# Substitutions in an antibody Fv designed against SdhE

The target was SdhE, a small bacterial FAD assembly factor.

Target sequence: MRRYILGAHANIEKDRGLDDRRKRLLYRANHCGMKENDVLLGRFAHARLPELSEGEVDLFENIMNHSDNDLYNWLTGREPTPDFVDSPVLRQIKEFNEKS

Starting Fv: VH: EVQLVQSGAEVKKPGSSVKVSCKASGYTFSSYNISWVRQAPGQGLEWMGEITPSLDTTYYAQKFQGRVTITADESTSTAYMELSSLRSEDTAVYYCARLPRGEGGYLDYWGQGTLVTVSS VL: NFMLTQPHSVSESPGKTVTISCTRSSGSITSNNVQWYQQRPGSAPTTVIYRNSNRPSGVPDRFSGSIDSSSNSASLTISGLKTEDEADYYCQSVDLDSPSVVFGGGTKLTVL

Predicted complex (target, then binder):
């Protein structure tokens, strides 16, 4: 049962929508400046952000704070991932892209 | 060929609503975002909002929050923008534009524009 | 939230070079990519520069884009001006925090 307020959509249930934080992370992934990272981060964000735990979203946000070039080099294996960057979510991103 | 074809011009009274359509062809609709941008006569471009169709996820400019609704229908490859509580300053050409994900927020293809005139 | 400021108008003679500036009000111009759009009268905008300096297919190489971090600005440079270049030009970037797409106010280029 859906309840609508006539002339306003503020209360409409976004039953498949992301919360505001996850929407921002998806926006960042979609608007980043390196096309290769659209494949590596954007596809992951699109597929997995709705289902990540809050702790995993924290880790994803930290990953997104690194430079596009560093992320590309780490996620593709062109450079080893530093210990302080490595995380369960970074590994999920690598695995997601390896299953293509 | 990528194309975005918008619905025709509309004349509206203050206080009413308008819904502009944007039919996409020539690409996989669910793989791109659709952005809505308007331009009042003699004025610059103003971003209104954006949708990620495959997730039904929307983003709205703060100025339009509460008045604009952006939707998409994947089965017809069509995006929609509805603006409610129209005022004379909403008279503008309304554009849809395609956003390739991860390319820095660049709008690569634009619809032809839809003139919406709000007058008593 | 930031703004992008452009001159209202610029003019120059055919064959000459013009530069249109786009200055970011807060935060660094280098934080997000800058795009440039051309809009001829009565037409939809078209992209002439994306991701700071790339040209889409079909855009002549006399159009170039650049970033100057010291003035916190982007620039569109059009060399070898032609009368067909007479148009409005808009810079655009993204505010990842709002989030939102941000356009400059637009610059009318007159080719005299």
């Amino acid at each position: 049962m859906r309840r609508y307020i006539l002339g306003a959509h503020a209360n409409i249930e976004k039953d498949r929508g992301l919360d505001d934080r996850r929407k921002r992370l998806l926006y960042r992934a979609n608007h980043c400046g390196m096309k290769e990272n659209d494949v590596l981060l954007g596809r992951f964000a699109h597929a997995r952000l709705p289902e990540l735990s809050e702790g995993e979203v924290d880790l994803f946000e930290n990953i997104m704070n690194h430079s596009d070039n560093d992320l590309y080099n780490w996620l593709t294996g062109r450079e080893p991932t530093p210990d302080f960057v490595d995380s369960p979510v970074l590994r999920q991103i690598k695995e997601f892209n390896e299953k293509s | 060929e990528v194309q975005l074809v918008q619905s025709g011009a509309e004349v509206k009274k203050p206080g009413s609503s308008v819904k502009v359509s944007c039919k996409a062809s020539g690409y996989t609709f669910s793989s791109y975002n659709i952005s809505w941008v308007r331009q009042a006569p003699g004025q610059g471009l103003e971003w209104m909002g954006e949708i990620t169709p495959s997730l039904d996820t929307t983003y709205y400019a703060q100025k339009f929050q509460g008045r604009v609704t952006i939707t998409a229908d994947e089965s017809t490859s069509t995006a929609y923008m509805e603006l409610s509580s129209l005022r004379s300053e909403d008279t503008a050409v309304y554009y849809c534009a395609r956003l390739p994900r991860g390319e820095g927020g660049y709008l690569d293809y634009w619809g032809q524009g839809t003139l919406v005139t709000v007058s008593s | 939230n930031f703004m992008l400021t452009q001159p209202h108008s610029v003019s120059e003679s055919p064959g000459k070079t013009v530069t249109i500036s786009c200055t970011r009000s807060s935060g660094s111009i280098t934080s997000n990519n800058v795009q440039w759009y051309q809009q001829r009268p009565g037409s939809a905008p078209t992209t002439v520069i994306y991701r700071n300096s790339n040209r889409p297919s079909g855009v002549p190489d006399r159009f170039s884009g650049s970033i100057d971090s010291s003035s916190n600005s982007a620039s569109l440079t059009i060399s070898g001006l032609k009368t067909e270049d007479e148009a409005d030009y808009y810079c655009q970037s993204v505010d990842l925090d709002s989030p939102s797409v941000v356009f400059g106010g637009g610059t009318k280029l007159t080719v005299l």

The site on SdhE comprised a helix carrying K23, Y27, R28 and N30, a loop from H31 to G33, and a helical stretch carrying K35 and H46. In the starting design, VH CDR-H2 met target K23, Y27, H31 and H46, VH CDR-H3 lay around the loop, and VL CDR-L3 covered target Y27, R28 and H31.

Binder residues are marked VH or VL and numbered sequentially along each chain. Each variant was made from the template, meaning the best design at that point. However plausible, the structures and binding effects described here were predictions rather than measurements.

1. The first variant combined N to D at position 33, T to V at position 57 and L to M at position 107, all in VH, and predicted binding improved greatly over the template. VH T57 had rested against target K23, and valine kept that contact while reaching target L18. Exchanging a hydroxyl for a methyl group plausibly suited this aliphatic patch. VH D33 and M107 made no lasting target contact, though their contribution could not be excluded. This variant became the template.

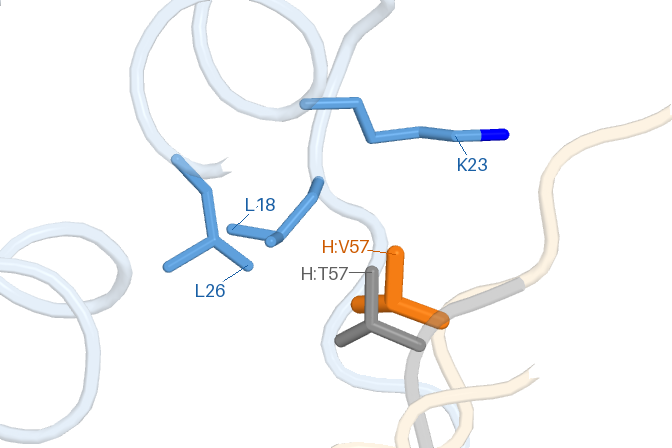
VH T to V at position 57, with the old side chain in gray, the new one in orange, and target L18, K23 and L26 in blue. The close-ups each come from a single predicted structure, whose polar contacts are dashed; the text counts only contacts that most of the models share.

2. The variant with Y to N at VH position 59 and L to N at VL position 96 was expected to bind far less avidly than the template. VH Y59 had lain against target K23 and Y27 and hydrogen-bonded to the K23 backbone, while VL L96 had covered target Y27, R28 and H31. No reliable binding arrangement emerged for the variant. Small, polar asparagines probably could not replace that packing, and the template stayed.

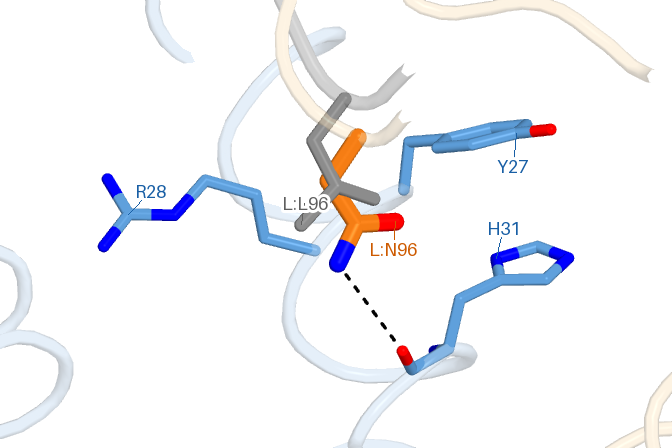
VL L to N at position 96, with target Y27, R28 and H31.

3. Substituting V to L at VL position 101 weakened predicted affinity. Both side chains only grazed target Y27, and the backbone of VL S100 gained a hydrogen bond to that tyrosine. The contacts did not explain the loss. Valine was kept.

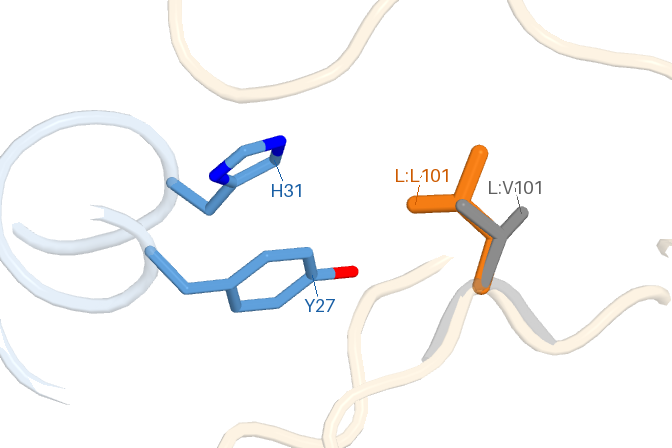
VL V to L at position 101 near target Y27 and H31, with the old binder laid onto the new pose.

4. With R to M at VL position 51, the target was predicted to be engaged about as well as by the template. Arginine had leaned on target K35 and formed a salt bridge with target D38; methionine lay against target M34 and K35. The salt bridge from VH E103 to target K35 also disappeared. New packing may have offset the lost charge pairs, or those pairs may have contributed little. The substitution was not carried forward.

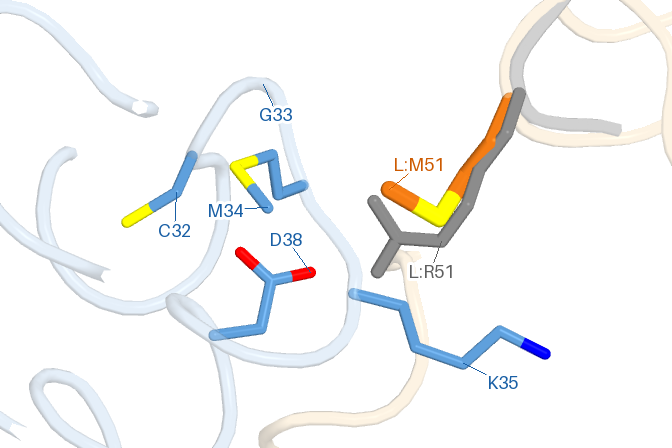
VL R to M at position 51, with target M34, K35 and D38.

5. Changing L to E at VL position 96 made modelled binding weaker. Leucine had fitted against target Y27, R28 and H31, whereas glutamate only brushed R28. An acid beside an arginine might suggest a salt bridge, but none appeared. This patch seemed to favor a nonpolar partner for its rings and the arginine's hydrocarbon stem, and leucine stayed.

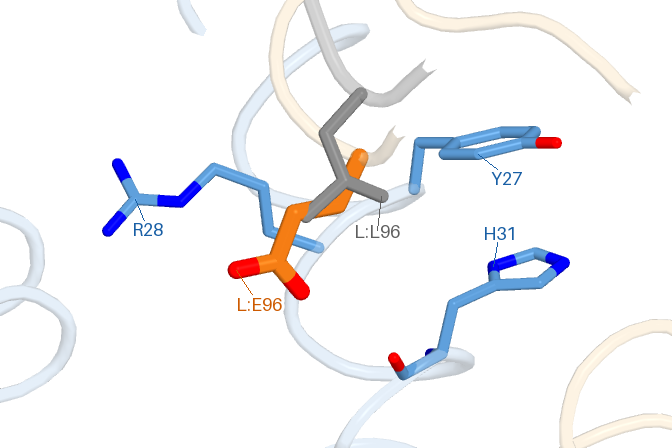
VL L to E at position 96, with target Y27, R28 and H31.

6. For E to T at VH position 103, N to F at VL position 33 and V to A at VL position 94, the prediction was greatly weakened binding. VH T103 lacked the salt bridge to target K35. VL F33 exchanged a hydrogen bond to the target C32 backbone for packing along G33, M34 and K35, and VL A94 kept target H31 but lost Y27. Hydrogen bonds gained by VL N32 and S100 did not compensate. Since variant 4 had tolerated losing the same salt bridge, the VL substitutions were the likelier cause. None was retained.

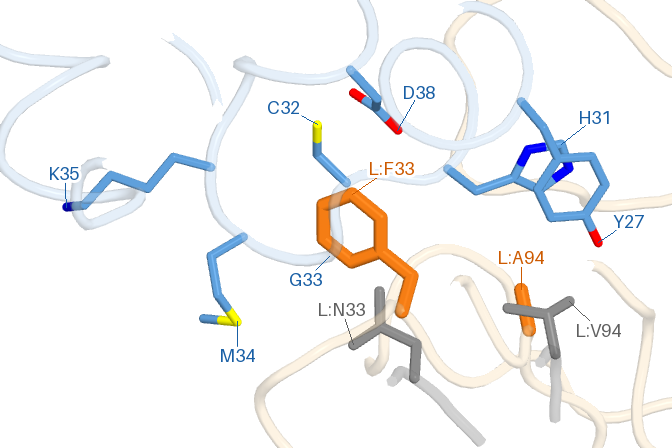
VL N to F at position 33 and V to A at position 94, with target Y27, H31 to K35, and D38.

7. The variant carrying Y to R at VH position 59 was expected to bind much less tightly than the template. As in variant 2, the Fv could not be placed with confidence, but here one substitution sufficed. Arginine is large, so size alone seemed insufficient to replace tyrosine against target K23 and Y27. The ring probably mattered, and a positive charge beside the lysine may have added a penalty. Tyrosine was kept.

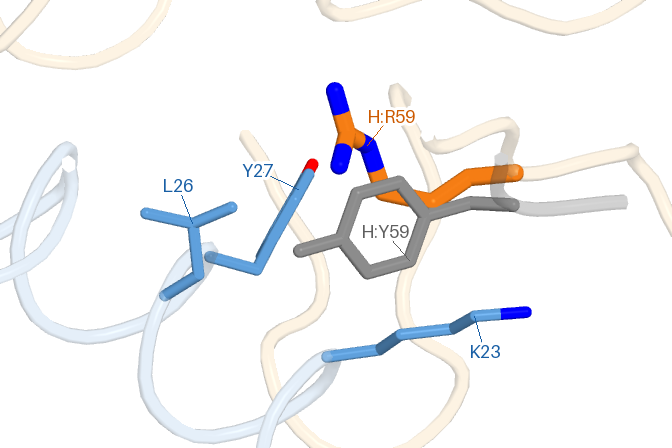
VH Y to R at position 59, with target K23, L26 and Y27.

8. Substituting G to M at VH position 105 improved predicted affinity. Glycine had scarcely reached target N30 and H31, while methionine settled against both, probably filling unused space with its flexible side chain. The gain came despite loss of the salt bridge between VH E103 and target K35. This variant became the template.

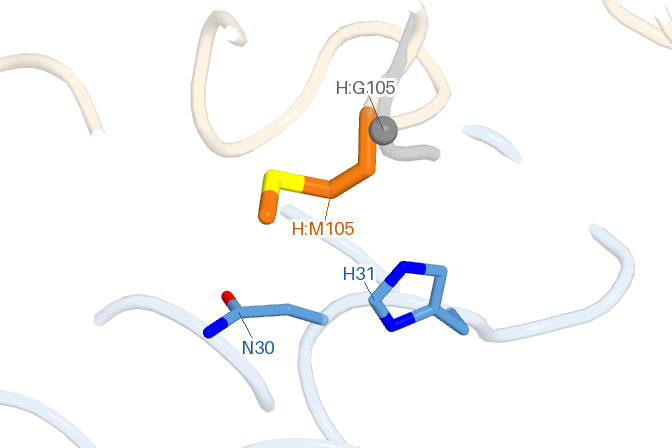
VH G to M at position 105, with target N30 and H31.

9. With L to F at VH position 55 and D to L at VH position 56, predicted engagement was far poorer than with the template. VH L55 had rested on target H46, and phenylalanine added target L26 and P50. VH L56 skimmed target Y4, E13 and R16, whereas aspartate had held no stable contact. The Fv also shifted: VL R51 gained a hydrogen bond to the target G33 backbone, and VH R101 lost the packing on target H46 that it had in the template. The added bulk may have displaced a better overall fit. The template was unchanged.

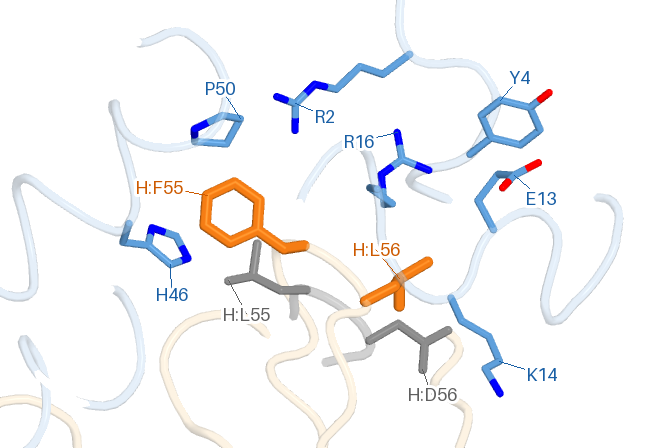
VH L to F at position 55 and D to L at position 56, with target Y4, E13, R16, H46 and P50.

10. Together, T to I at VH position 52 and G to N at VH position 102 made modelled binding stronger. Threonine had only grazed target H46, while isoleucine found a hydrophobic partner in target L26. Asparagine replaced glycine's faint contacts with a hydrogen bond to the target D38 backbone and packing against V39, although the VH G104 backbone lost its bond to D38. Either substitution could have supplied the gain, and both entered the template.

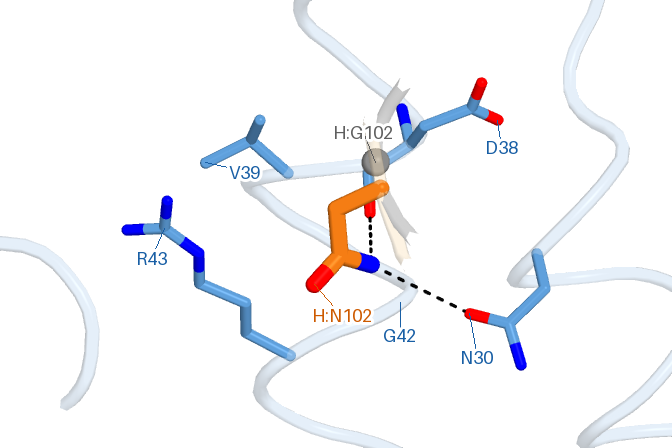
VH G to N at position 102, with target N30, D38, V39, G42 and R43.

11. For L to W at VH position 55 with M to T at VH position 105, the prediction was weakened binding. Tryptophan kept leucine's contact with target H46, hydrogen-bonded to it, and spread over target R16, L18, L26 and P50. Threonine, however, held target H31 without N30, and the hydrogen bond to target D38 reverted from VH N102 to VH G104. A broader CDR-H2 footprint apparently did not repay the changes in CDR-H3, and neither substitution was kept.

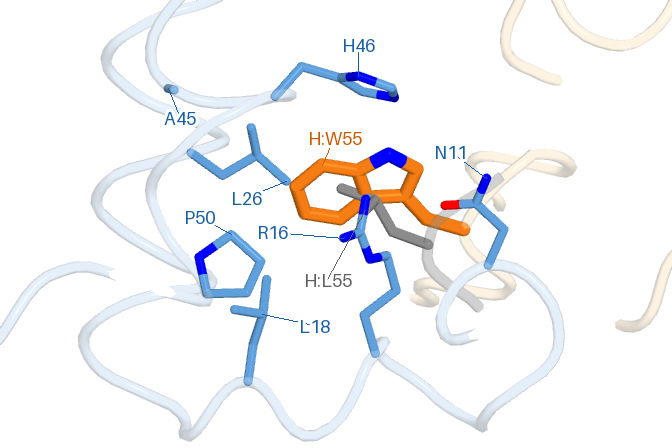
VH L to W at position 55, with target R16, L18, L26, H46 and P50.

12. The VH variant with Y to W at position 59, R to K at position 101 and N to D at position 102 was expected to bind less avidly than the template. Tryptophan preserved tyrosine's contacts and added target L26, consistent with an aromatic preference there. Lysine largely let go of target H46. Aspartate stayed against target V39 and formed a salt bridge with R43, but lacked the amide that had donated a hydrogen bond to the D38 backbone. The individual costs could not be separated, and the template stayed.

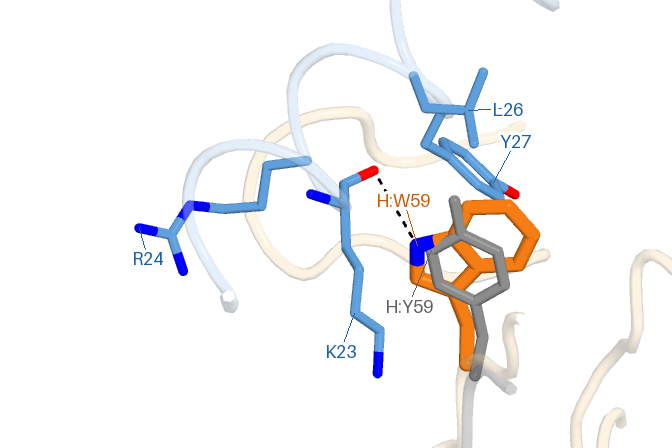
VH Y to W at position 59, with target K23, R24, L26 and Y27.

13. Pairing T to D at VH position 58 with N to S at VL position 33 lowered predicted affinity. VH D58 kept its backbone hydrogen bond to target K23 and added a salt bridge to it. The shorter VL S33 lost asparagine's hydrogen bond to the target C32 backbone. That bond had also vanished in variant 6, suggesting that it mattered, though neither variant isolated it. The pair was dropped.

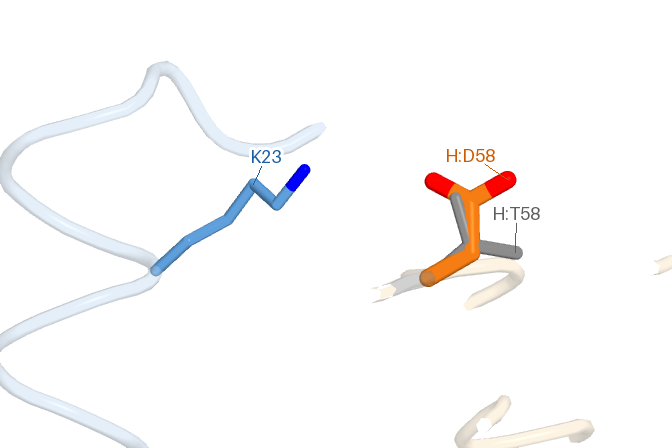
VH T to D at position 58, with target K23.

14. With L to W at VH position 55 and N to I at VH position 102, the target was predicted to be engaged far less well than by the template. Tryptophan again reached beyond target H46 to L18, L26 and P50. VH I52 gained contact with H46, but VH S54 lost its hydrogen bond to it. VH I102 still touched target V39 but had no side-chain donor for the D38 backbone. Extra nonpolar contact seemed a poor exchange for these hydrogen bonds, and the template was retained.

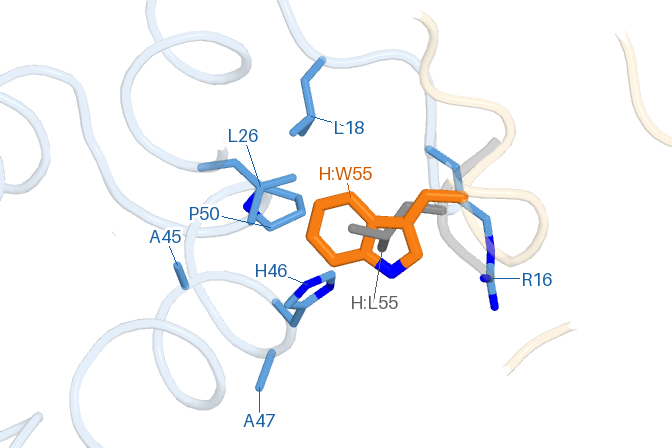
VH L to W at position 55, with target L18, L26, H46 and P50.

15. Combining R to K at VH position 101 with M to G at VH position 105 made computed binding weaker. Arginine's packing against target H46 dwindled to a light touch, and glycine gave up target N30 and barely reached H31. VH E103 regained its salt bridge to target K35 and VH G104 its bond to target D38, without rescuing the variant. This agreed with the value of methionine in variant 8, though lysine may also have contributed. Neither was adopted.

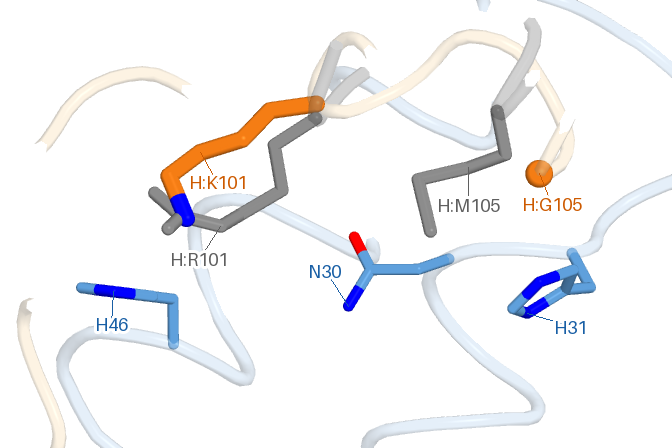
VH M to G at position 105 and R to K at position 101, with target N30, H31 and H46.

16. For D to E at VL position 95 with S to R at VL position 100, predicted binding was essentially unchanged. Both positions only brushed target Y27 before and after, which may explain their tolerance. VL P99 gained contact with target R24 to no evident benefit, and the template stayed.

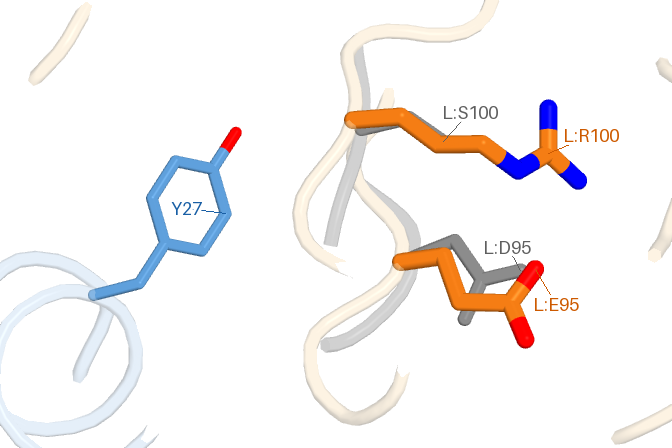
VL S to R at position 100 and D to E at position 95, with target Y27.

17. The variant with N to W at VL position 32 and R to Y at VL position 51 was expected to bind less tightly than the template. Tryptophan turned a faint contact with target H31 into packing and a hydrogen bond to its backbone. Tyrosine stayed against target K35 and hydrogen-bonded to D38. Elsewhere, VL N33 gained a bond to the target G33 backbone, but VH N102 lost target D38 and V39, and VL L96 lost target R28. The aromatics may have made their local gains at the expense of more useful contacts, and both were discarded.

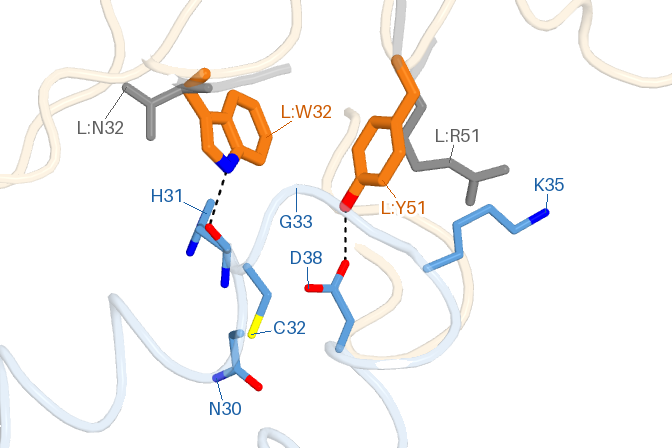
VL R to Y at position 51 and N to W at position 32, with target H31, G33, K35 and D38.

18. Substituting V to S at VH position 57 weakened predicted affinity. Valine had sat against target L18 and K23, whereas serine only skimmed them and G17. This single substitution supported the inference from variant 1 that the patch favored a nonpolar side chain large enough to reach both. Valine stayed.

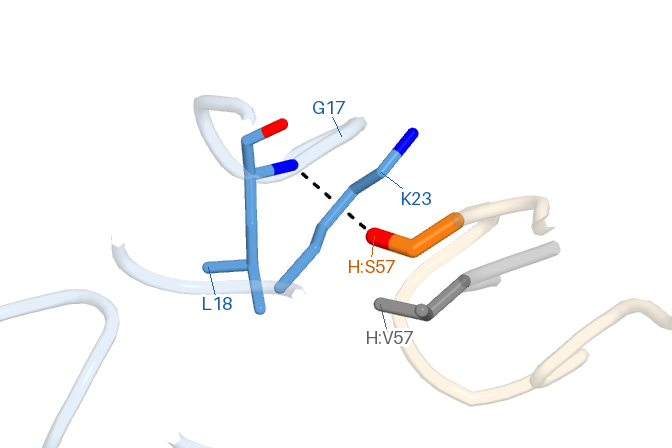
VH V to S at position 57, with target G17, L18 and K23.

The best design overall was variant 10, which had a confidently modelled interface and was predicted to bind far better than the start. It carried D33, I52, V57, N102, M105 and M107 in VH, with VL unchanged.

Final Fv: VH: EVQLVQSGAEVKKPGSSVKVSCKASGYTFSSYDISWVRQAPGQGLEWMGEIIPSLDVTYYAQKFQGRVTITADESTSTAYMELSSLRSEDTAVYYCARLPRNEGMYMDYWGQGTLVTVSS VL: NFMLTQPHSVSESPGKTVTISCTRSSGSITSNNVQWYQQRPGSAPTTVIYRNSNRPSGVPDRFSGSIDSSSNSASLTISGLKTEDEADYYCQSVDLDSPSVVFGGGTKLTVL

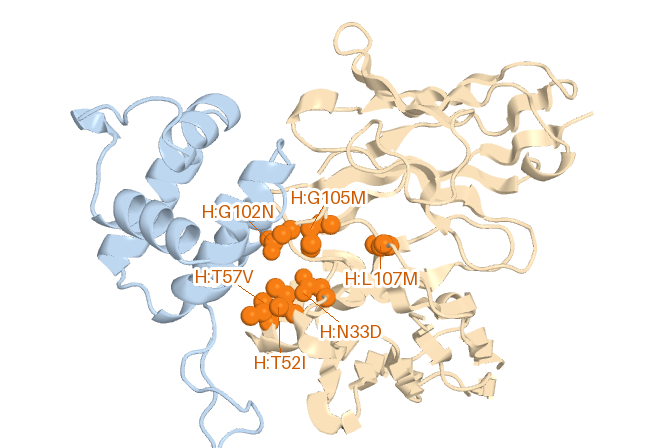
The whole final complex, with the target in pale blue, the binder in pale orange, and side chains that differ from the start as orange spheres.

The predictions favored a binder that covered the first helix of the site with aromatic and aliphatic side chains: VH Y59 against target K23 and Y27, VH V57 against L18 and K23, VL L96 against Y27, R28 and H31, and VH M105 against N30 and H31. Single substitutions supported each of these. Combined substitutions suggested, less firmly, a branched nonpolar residue at VH 52 for target L26, arginine at VH 101 for target H46, and asparagines at VH 102 and VL 33 to hydrogen-bond to the target backbone at D38 and C32, respectively.

The predictions disfavored small polar or charged replacements at VH 57, VH 59 and VL 96. Variants with an aromatic in place of VH L55, or aromatics at VL 32 and 51 together, also fared worse, and added salt bridges did not rescue variants that lost other contacts. On this surface, the predictions rewarded side chains that filled gaps while leaving the central packing and the asparagine hydrogen bonds intact.